Reshaping an antibody against an HPt domain

A histidine on the face of a helix is the most distinctive residue of this site. The target is an HPt domain-containing protein from Gammaproteobacteria, possibly just one domain of it, and the binder is an antibody Fv. Every structure here is a computed prediction, and every outcome is calculated from its interface rather than measured.

Target sequence: MMESSEQRIAALFKSYRDDLPVRIHDLESKWEELKRGWNLPCAAEFDIACHNIAGSAPTFDLPEIGEAARVVERDIKALINGEADFNSAKVNEIDVKMHALRNSLKSSLG

Starting antibody: VH: EVQLVESGGGLVQPGGSLRLSCAASGFTLSDNTMHWVRQAPGKGLEWVGLILVDYGATIYDPKFQDRATISADNSKNTAYLQMNSLRAEDTAVYYCARQEYLAIEYWGQGTLVTVSS VL: DIQMTQSPSSLSASVGDRVTITCRASRDIRNSLNWYQQKPGKAPKVLIYYANRLQEGVPSRFSGSGSGTDYTLTISSLQPEDFATYYCLQHRGGLWTFGQGTKVEIK

Backbone model:
């Protein structure tokens, strides 16, 4: 039996949404590693992970998750580029944004 | 600087195939969503499909689903569009484009495919 | 599939005129709509995204409005460089669909 376009898209949307909690958990784990010690390799991986969620989530009708990831991405890029300093104030700002990302997952998939 | 360069256009006979390349520079293809859009001469824009390269996942307009394949080669930072069973109405300029957030924002210059006997 | 009906198909206007172009979707697209400008021989350029957000670098005479199924692009004071074809593009639900386009001609 051939699968319709609608069935293929629905399956892809389900797969993406099922993967998001793991992807956000992995992102949170990288953030905790960075809080223990700033380093550019881990920061670059974190940045790429944020970028991927920010770019893909809107495609799957999750623009709030996309925006929350984009907000975090901007902060980490500023740190990587030397446009901001990695200090306790910046850590607190990013923590708030990471919590907002987690909350957007709960409210969007909920 | 983000750049996208399409290639592989030209004259194709009806019933033939096209395989277009989209060479990306200034960004990593695998981190992005890439689109293919076409425009027949004197006509409007028509979306063909997309690839979420990090997933290897694709979505196509249903009219192309059975004969189009979008793929990527991360080692060459290049996306591809393969279309089979070409007809005269497939004559168009084909664009590749990168999505930024909510919009298709970065476009190549396009490559012309002409389907004619 | 979501059908997009864009109107008018063409229009003529004078420099300084207010121009409006509309797109109607066959069902609610929740502001998942962008507006593009295309000049002959060039790739399209995004003007407005998410219904009403002005793209960086786009003149403020361009604005977007609407919600649900009905969306409008407005050019508040038409300039000679605004001669172009305009497209809406909806992207709700995974499929991306262009309107048919509106050719704007300067008198």
């Amino acid at each position: 039996m051939m699968e319709s376009s609608e069935q293929r898209i629905a399956a892809l949307f389900k797969s993406y949404r099922d993967d998001l909690p793991v992807r956000i958990h992995d992102l949170e784990s990288k953030w905790e590693e960075l809080k223990r010690g700033w380093n550019l390799p881990c920061a670059a991986e974190f940045d790429i992970a944020c970028h991927n969620i920010a770019g893909s989530a809107p495609t799957f009708d999750l623009p709030e998750i996309g925006e929350a990831a984009r907000v975090v991405e901007r902060d980490i890029k500023a740190l990587i580029n030397g446009e901001a300093d990695f200090n306790s104030a910046k850590v607190n700002e990013i923590d708030v944004k990471m919590h907002a990302l987690r909350n957007s997952l709960k409210s969007s998939l909920g | 600087e983000v750049q996208l360069v399409e290639s592989g256009g030209g004259l194709v006979q009806p019933g033939g195939s096209l395989r277009l390349s989209c060479a990306a520079s200034g960004f990593t293809l695998s981190d992005n969503t890439m689109h293919w859009v076409r425009q027949a001469p004197g006509k409007g824009l028509e979306w063909v499909g997309l690839i979420l390269v990090d997933y290897g996942a694709t979505i196509y307009d249903p009219k192309f689903q059975d004969r189009a394949t979008i793929s990527a080669d991360n080692s060459k930072n290049t996306a591809y569009l393969q279309m089979n069973s070409l007809r005269a109405e497939d004559t168009a300029v084909y664009y590749c484009a990168r999505q930024e957030y909510l919009a298709i924002e970065y476009w190549g210059q396009g490559t012309l495919v002409t389907v004619s006997s | 599939d979501i059908q997009m009906t864009q109107s008018p198909s063409s229009l003529s206007a004078s420099v300084g005129d207010r121009v409006t172009i509309t797109c109607r979707a066959s069902r609610d697209i929740r502001n998942s709509l962008n507006w593009y400008q295309q000049k002959p021989g060039k790739a399209p350029k995004v003007l407005i995204y998410y219904a009403n957000r002005l793209q960086e670098g786009v003149p403020s005479r361009f604005s977007g409005s609407g919600s649900g199924t009905d969306y409008t692009l407005t050019i508040s004071s038409l300039q000679p460089e605004d001669f172009a074809t305009y497209y809406c593009l909806q992207h709700r639900g995974g499929l991306w669909t262009f309107g048919q386009g509106t050719k704007v001609e300067i008198k």

Numbering runs sequentially along each chain. Antibody residues are marked VH or VL, and all others belong to the target. Each design is made from, and compared with, the best design so far.

Problem: What happens with VH Y55L/Y101F?

Solution: The pair outperforms the starting antibody in silico and is carried forward. In CDR-H2, VH L55 keeps the tyrosine's contact with target Y16 and adds F60. In CDR-H3, VH F101 gives up a hydrogen bond to E67 but still lies against P58, E67 and R70, and now G66. Both spots seem to suit nonpolar side chains, though neither swap is tested alone.

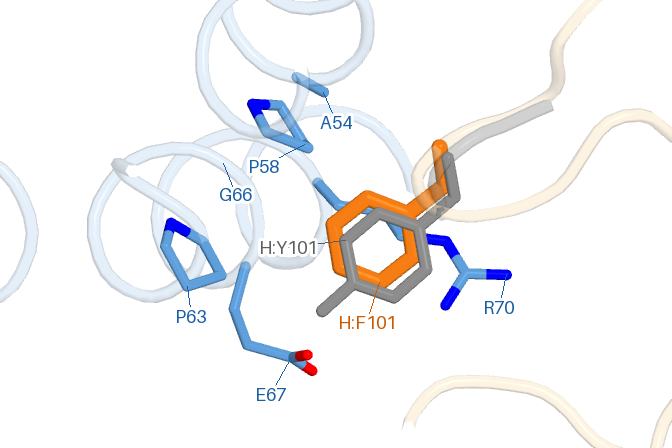
VH Y101F near target P58, G66, E67 and R70, with the old side chain gray, the new one orange and the target's residues blue. Here and below, any dashes link polar atoms that lie close in one sampled model; the text goes by what most predictions agree on, which may be fewer bonds.

Problem: How does VH D31T/L52R/I59E fare?

Solution: It scores far below the best design so far. VH R52 loses the leucine's contacts with S56 and F60, VH E59 touches L12 instead of I9, and VH T31 meets I48 but drops a backbone hydrogen bond to H51. The pose shifts, pulling VH L55 off Y16 and F60. Putting charges against a hydrophobic surface is a plausible cause.

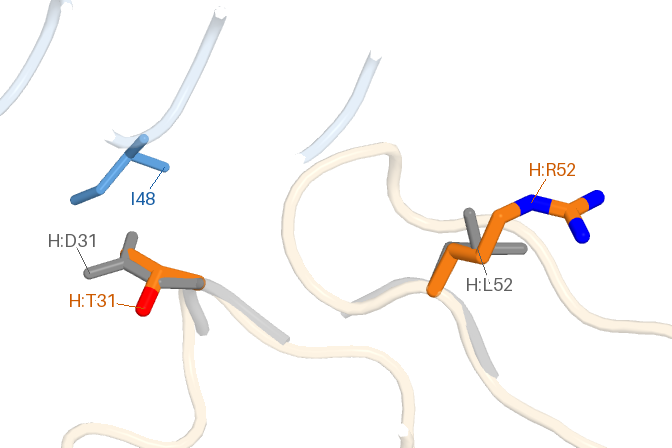
VH D31T/L52R with target I48, the old binder laid onto the new pose.

Problem: What comes of VH L102F with VL G94F?

Solution: The predicted effect is strongly negative. Beforehand, VH L102 rests on P58 and VL G94 grazes F13 and T59. Afterwards the antibody cannot be placed reliably, so there are no new contacts to read. One or both rings may be too bulky.

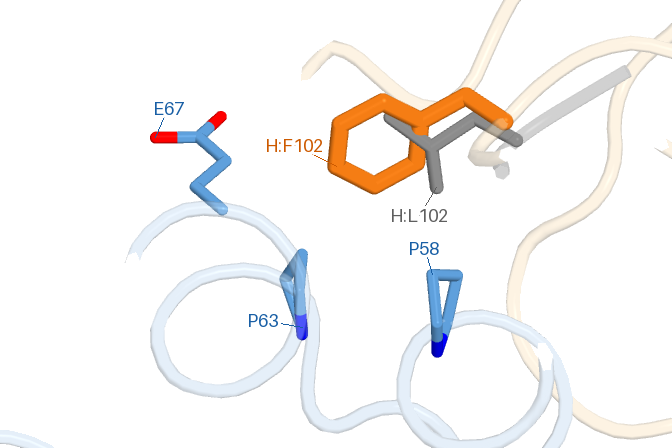
VH L102F with target P58, P63 and E67.

Problem: What does VL W96R do?

Solution: This swap is predicted to be helpful and joins the best design so far. The CDR-L3 tryptophan has no consistent contact with the target, and the arginine only brushes T59. So slight a contact does not explain the gain.

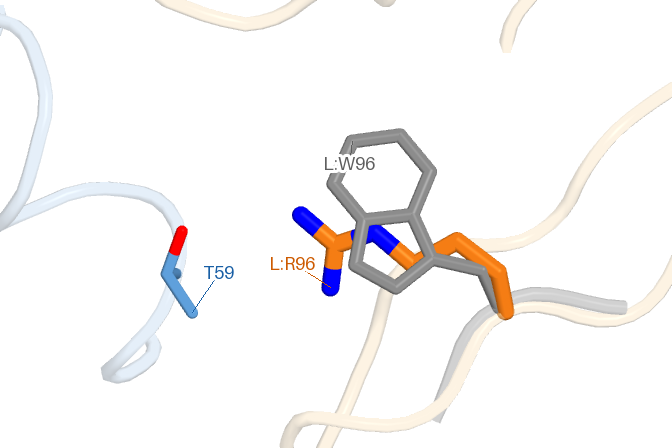
VL W96R beside target T59.

Problem: How about VH F101D with VL Y49D/G94I?

Solution: The trio underperforms badly in silico, and no trustworthy pose emerges. It removes the VH F101 ring from P58, G66, E67 and R70, replaces a framework tyrosine lightly touching R70, and enlarges VL G94. Lost packing, repulsion from E67 and crowding could each contribute.

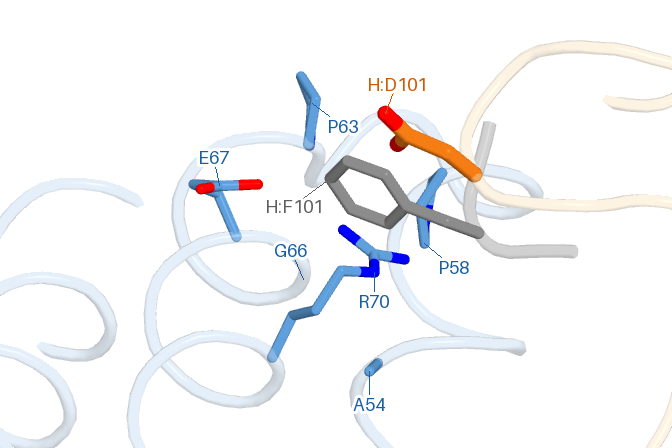
VH F101D with target P58, G66, E67 and R70.

Problem: What follows from VH D31N/E100D?

Solution: The pair scores about level with the best design so far and is not kept. VH N31 retains the hydrogen bond to H51, which uses the backbone and so needs no particular side-chain charge. VH position 100 merely trades a faint contact with H51 for one with R70.

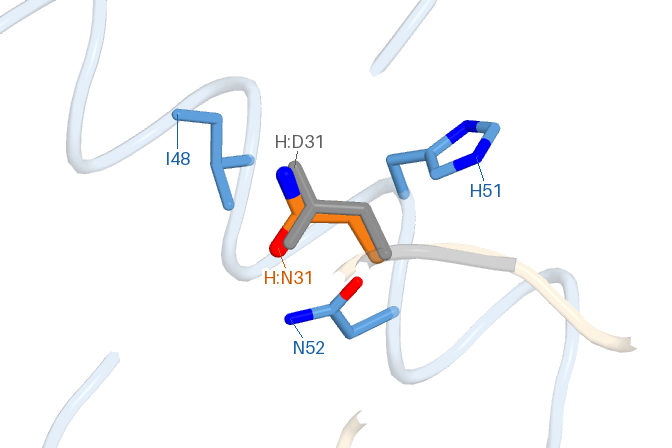
VH D31N near target I48, H51 and N52.

Problem: What is the effect of VH D54E?

Solution: It is predicted to be harmless, but brings no clear gain and is set aside. The longer acid preserves the salt bridge to R23 and also reaches N52, touching it and forming a hydrogen bond. Extra contacts need not mean a better design.

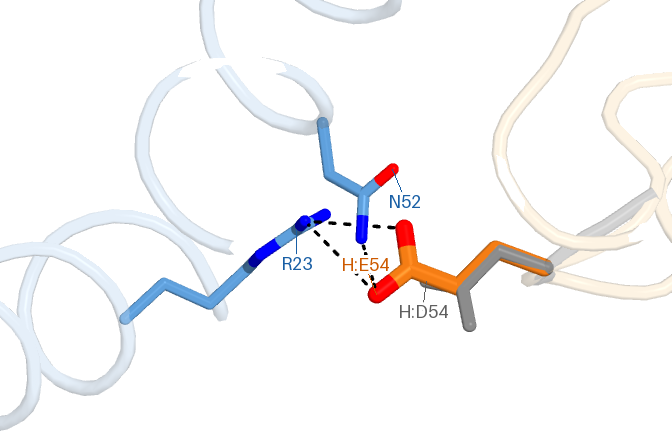
VH D54E with target R23 and N52.

Problem: Where does VH L52I with VL G93N/G94I lead?

Solution: It scores far below the best design so far. VL I94 nestles among I9, F13, T59 and F60, but VL N93 lacks the glycine's backbone hydrogen bond to D61. VH I52 keeps F60 while losing S56 and T59, and VH D31 and VH L55 let go of H51 and Y16. The new packing seems to come at the expense of the wider fit.

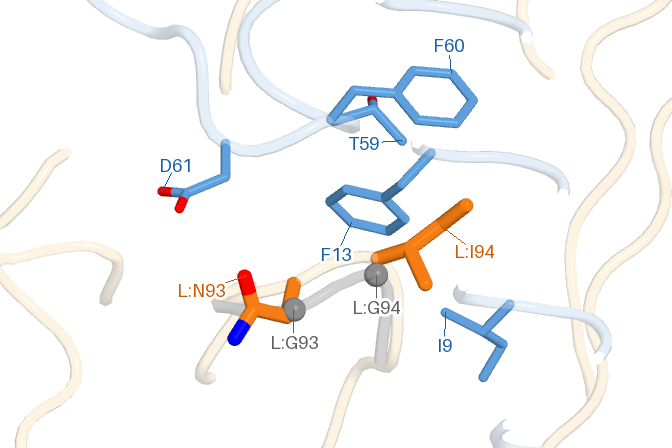
VL G93N/G94I with target I9, F13, T59, F60 and D61.

Problem: And VL G93H/G94L?

Solution: The predicted effect is large and negative. VL H93 keeps the backbone hydrogen bond to D61 and adds further hydrogen bonding, while VL L94 meets I9, F13, T59 and F60. These richer contacts do not explain the loss. Perhaps CDR-L3 needs a backbone shape that glycine adopts most easily.

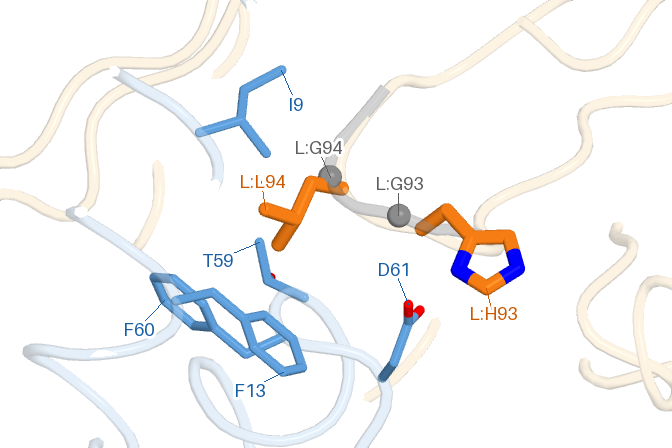
VL G93H/G94L with target I9, F13, T59, F60 and D61.

Problem: How does VH L52D with VL R96L compare?

Solution: It underperforms in silico. The leucine at VH 52 covers S56, T59 and F60, whereas aspartate only skims S56, probably being too short and polar for this patch. VL L96 loses the light touch on T59, and VL G93 loses its bond to D61. The design also replaces the helpful arginine, so either swap may be responsible.

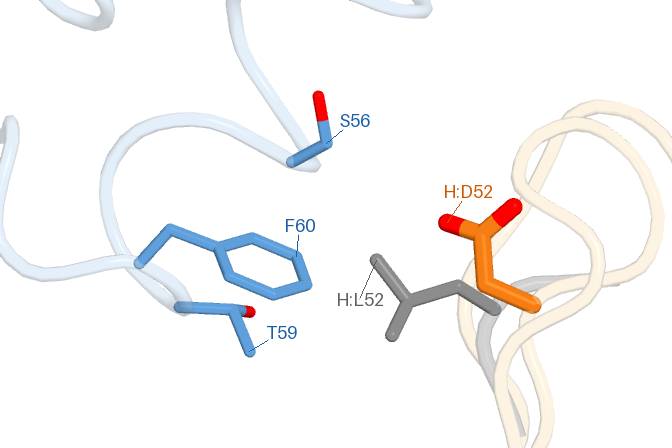
VH L52D with target S56, T59 and F60.

Problem: What does VL G94F do alone?

Solution: It is predicted to be very harmful. Where glycine grazes F13, T59 and D61, the ring presses against I9 and F13. VH I59 loses I9 and L12, and VL R92 no longer lies against D61. This isolated swap suggests that bulk here disrupts neighboring contacts, which fits every earlier design that enlarges this glycine.

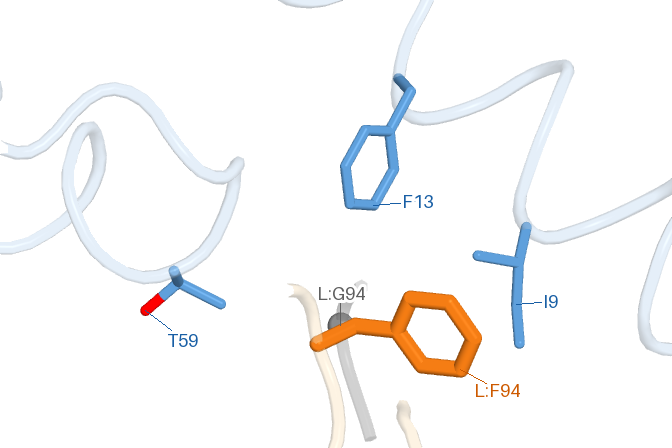
VL G94F with target I9, F13 and T59.

Problem: What about VH D31N by itself?

Solution: The predicted effect is neutral, and the swap is not adopted. The backbone hydrogen bond to H51 survives, and the VH T58 backbone gains one to R8. The negative charge in this part of CDR-H1 appears dispensable.

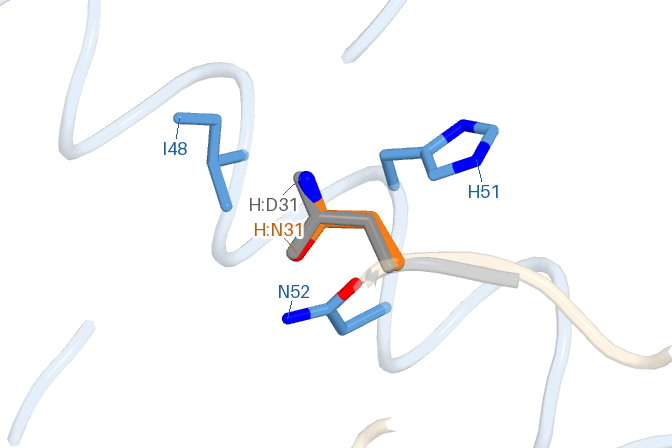
VH D31N near target I48, H51 and N52.

Problem: What results from VH A57Y with VL R53W/R92H?

Solution: The combination underperforms by a wide margin in silico. Salt bridges from VL R53 to E67 and from VL R92 to D61 both disappear. VH Y57 keeps L12 and reaches F60, but VH L55 loses F60, VH L52 loses T59 and VH D31 loses its bond to H51. Crowding in CDR-H2 may compound the missing charges.

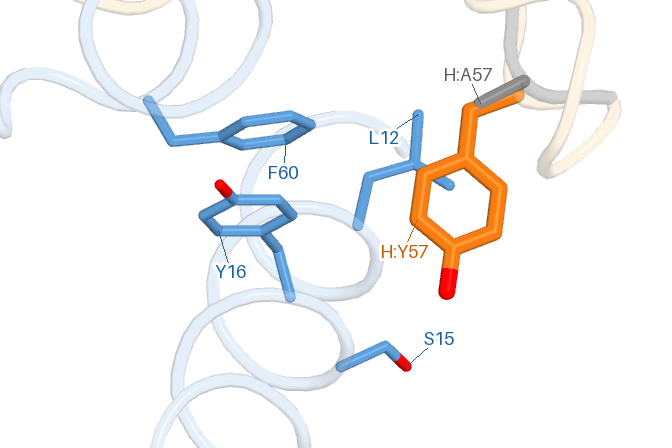
VH A57Y with target L12, S15, Y16 and F60.

Problem: How does VL R53Q/R92N turn out?

Solution: It scores below the best design so far. VL Q53 no longer holds E67, and VL N92 makes only glancing contact with D61. With no other contacts changing, the lost salt bridges are the likely cause, although their shares cannot be separated.

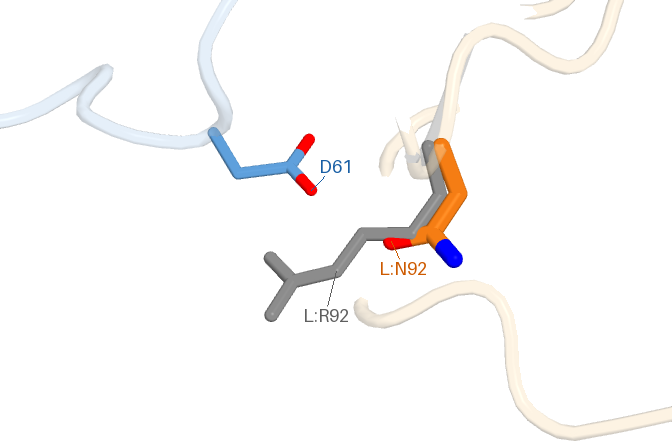
VL R92N beside target D61.

Problem: What happens with VH D54E/E105A and VL N31K?

Solution: The design roughly ties in silico and is left behind. VH E54 again pairs with R23 and bonds to N52, while VH A57 slips off L12. Neither VH 105 nor VL 31 engages the target consistently before or after, which may be why so little changes.

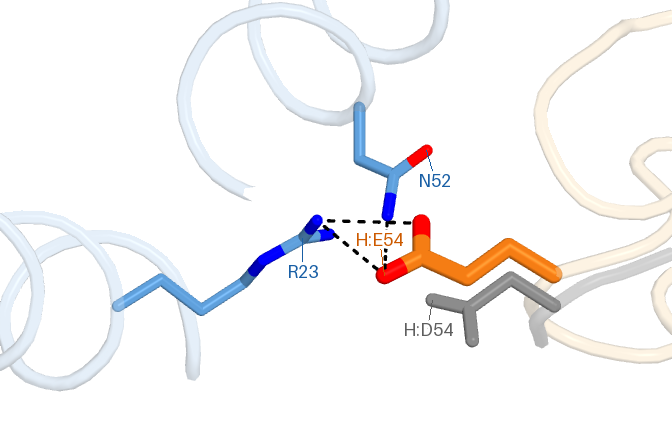
VH D54E with target R23 and N52.

Problem: What comes of VH N32H/F101L?

Solution: The pair is predicted to be strongly harmful. VH H32 loses the asparagine's hydrogen bond to H51. VH L101 keeps only R70 from the ring's former partners, giving up P58, G66 and E67. A new salt bridge from VH E100 to R70 does not compensate. Leucine probably cannot cover this surface as a flat ring does.

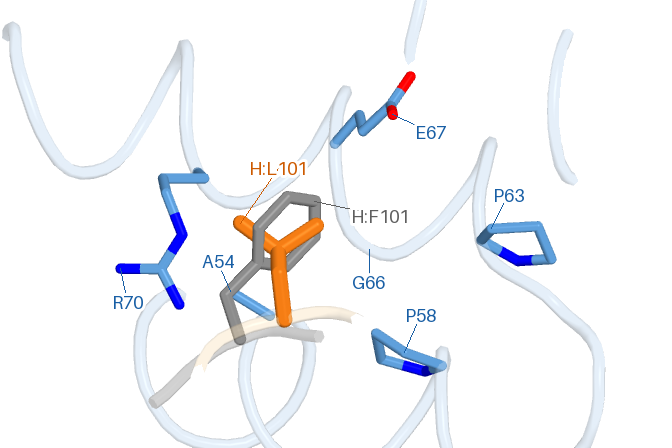
VH F101L with target P58, G66, E67 and R70.

Problem: How does VH T33I/D54E/L102M fare?

Solution: The predicted effect is positive, and all three swaps are carried forward. VH I33 settles against G55, which threonine only brushes. Flexible VH M102 keeps P58 and extends to P63, VH E54 adds N52 to its R23 pairing, and VH F101 gains A54. The improvement comes despite VH E100 nearing the like-charged E73. Since VH D54E alone is neutral, the added nonpolar packing is the likelier source, but neither of the other swaps is isolated.

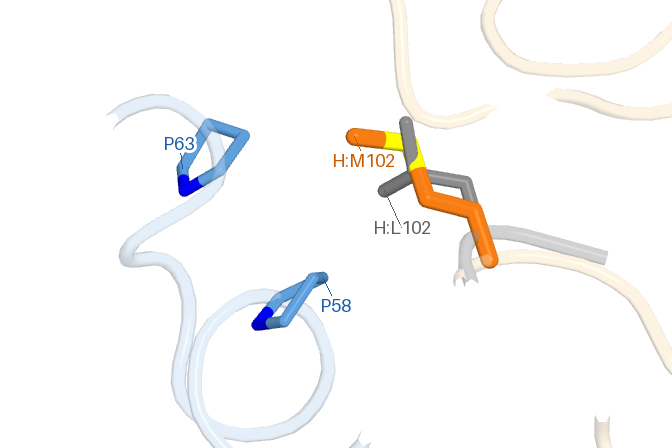
VH L102M with target P58 and P63.

Problem: What does VH D31N do in this setting?

Solution: It scores about the same as the best design so far and is not retained. VH N31 keeps I48 and the backbone bond to H51, and adds a hydrogen bond to N52. Meanwhile VH Q99 loses its bond to the G55 backbone, so the changes may offset each other.

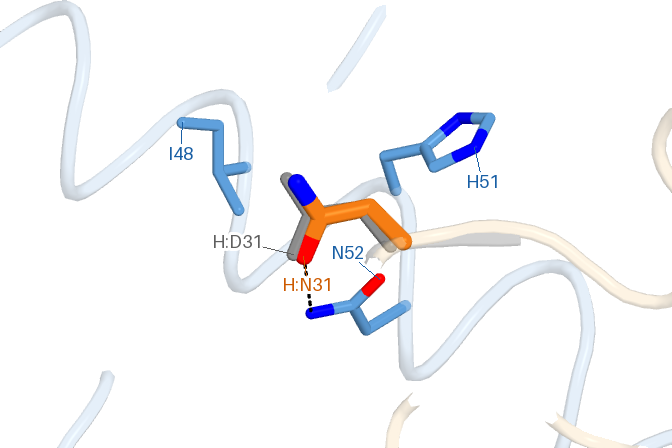
VH D31N near target I48, H51 and N52.

The best design overall carries VH T33I/D54E/Y55L/Y101F/L102M and VL W96R. It scores far above the starting antibody, with a confidently predicted interface.

Final antibody: VH: EVQLVESGGGLVQPGGSLRLSCAASGFTLSDNIMHWVRQAPGKGLEWVGLILVELGATIYDPKFQDRATISADNSKNTAYLQMNSLRAEDTAVYYCARQEFMAIEYWGQGTLVTVSS VL: DIQMTQSPSSLSASVGDRVTITCRASRDIRNSLNWYQQKPGKAPKVLIYYANRLQEGVPSRFSGSGSGTDYTLTISSLQPEDFATYYCLQHRGGLRTFGQGTKVEIK

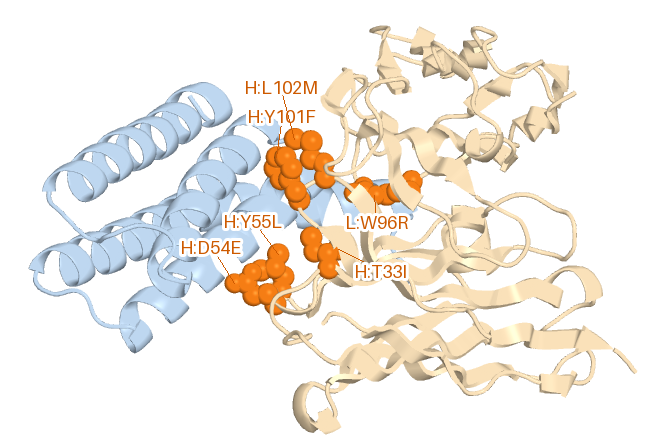
The whole final complex, with the target pale blue, the binder pale orange and side chains that differ from the start as orange spheres.

What does this target want from a binder? The predictions favor nonpolar cover for I9, L12, Y16 and F60, supplied by VH L52, L55, A57 and I59 and VL L95. They favor an aromatic ring at VH 101 over P58 and G66, with VH I33 against G55 and VH M102 reaching P63.

Around that packing, the preferred design places an acid of either length at VH 54 for R23, and arginines at VL 53 and VL 92 for E67 and D61. It hydrogen-bonds to H51 through VH N32 and the backbone of VH 31, where aspartate and asparagine serve equally. VL R96 is also favored, for reasons the contacts leave unclear.

The clearest thing to avoid is bulk at VL G94. On the evidence of combined swaps, the predictions also discourage charge at VH 52, losing the ring at VH 101 and removing the arginines that pair with the target's acids.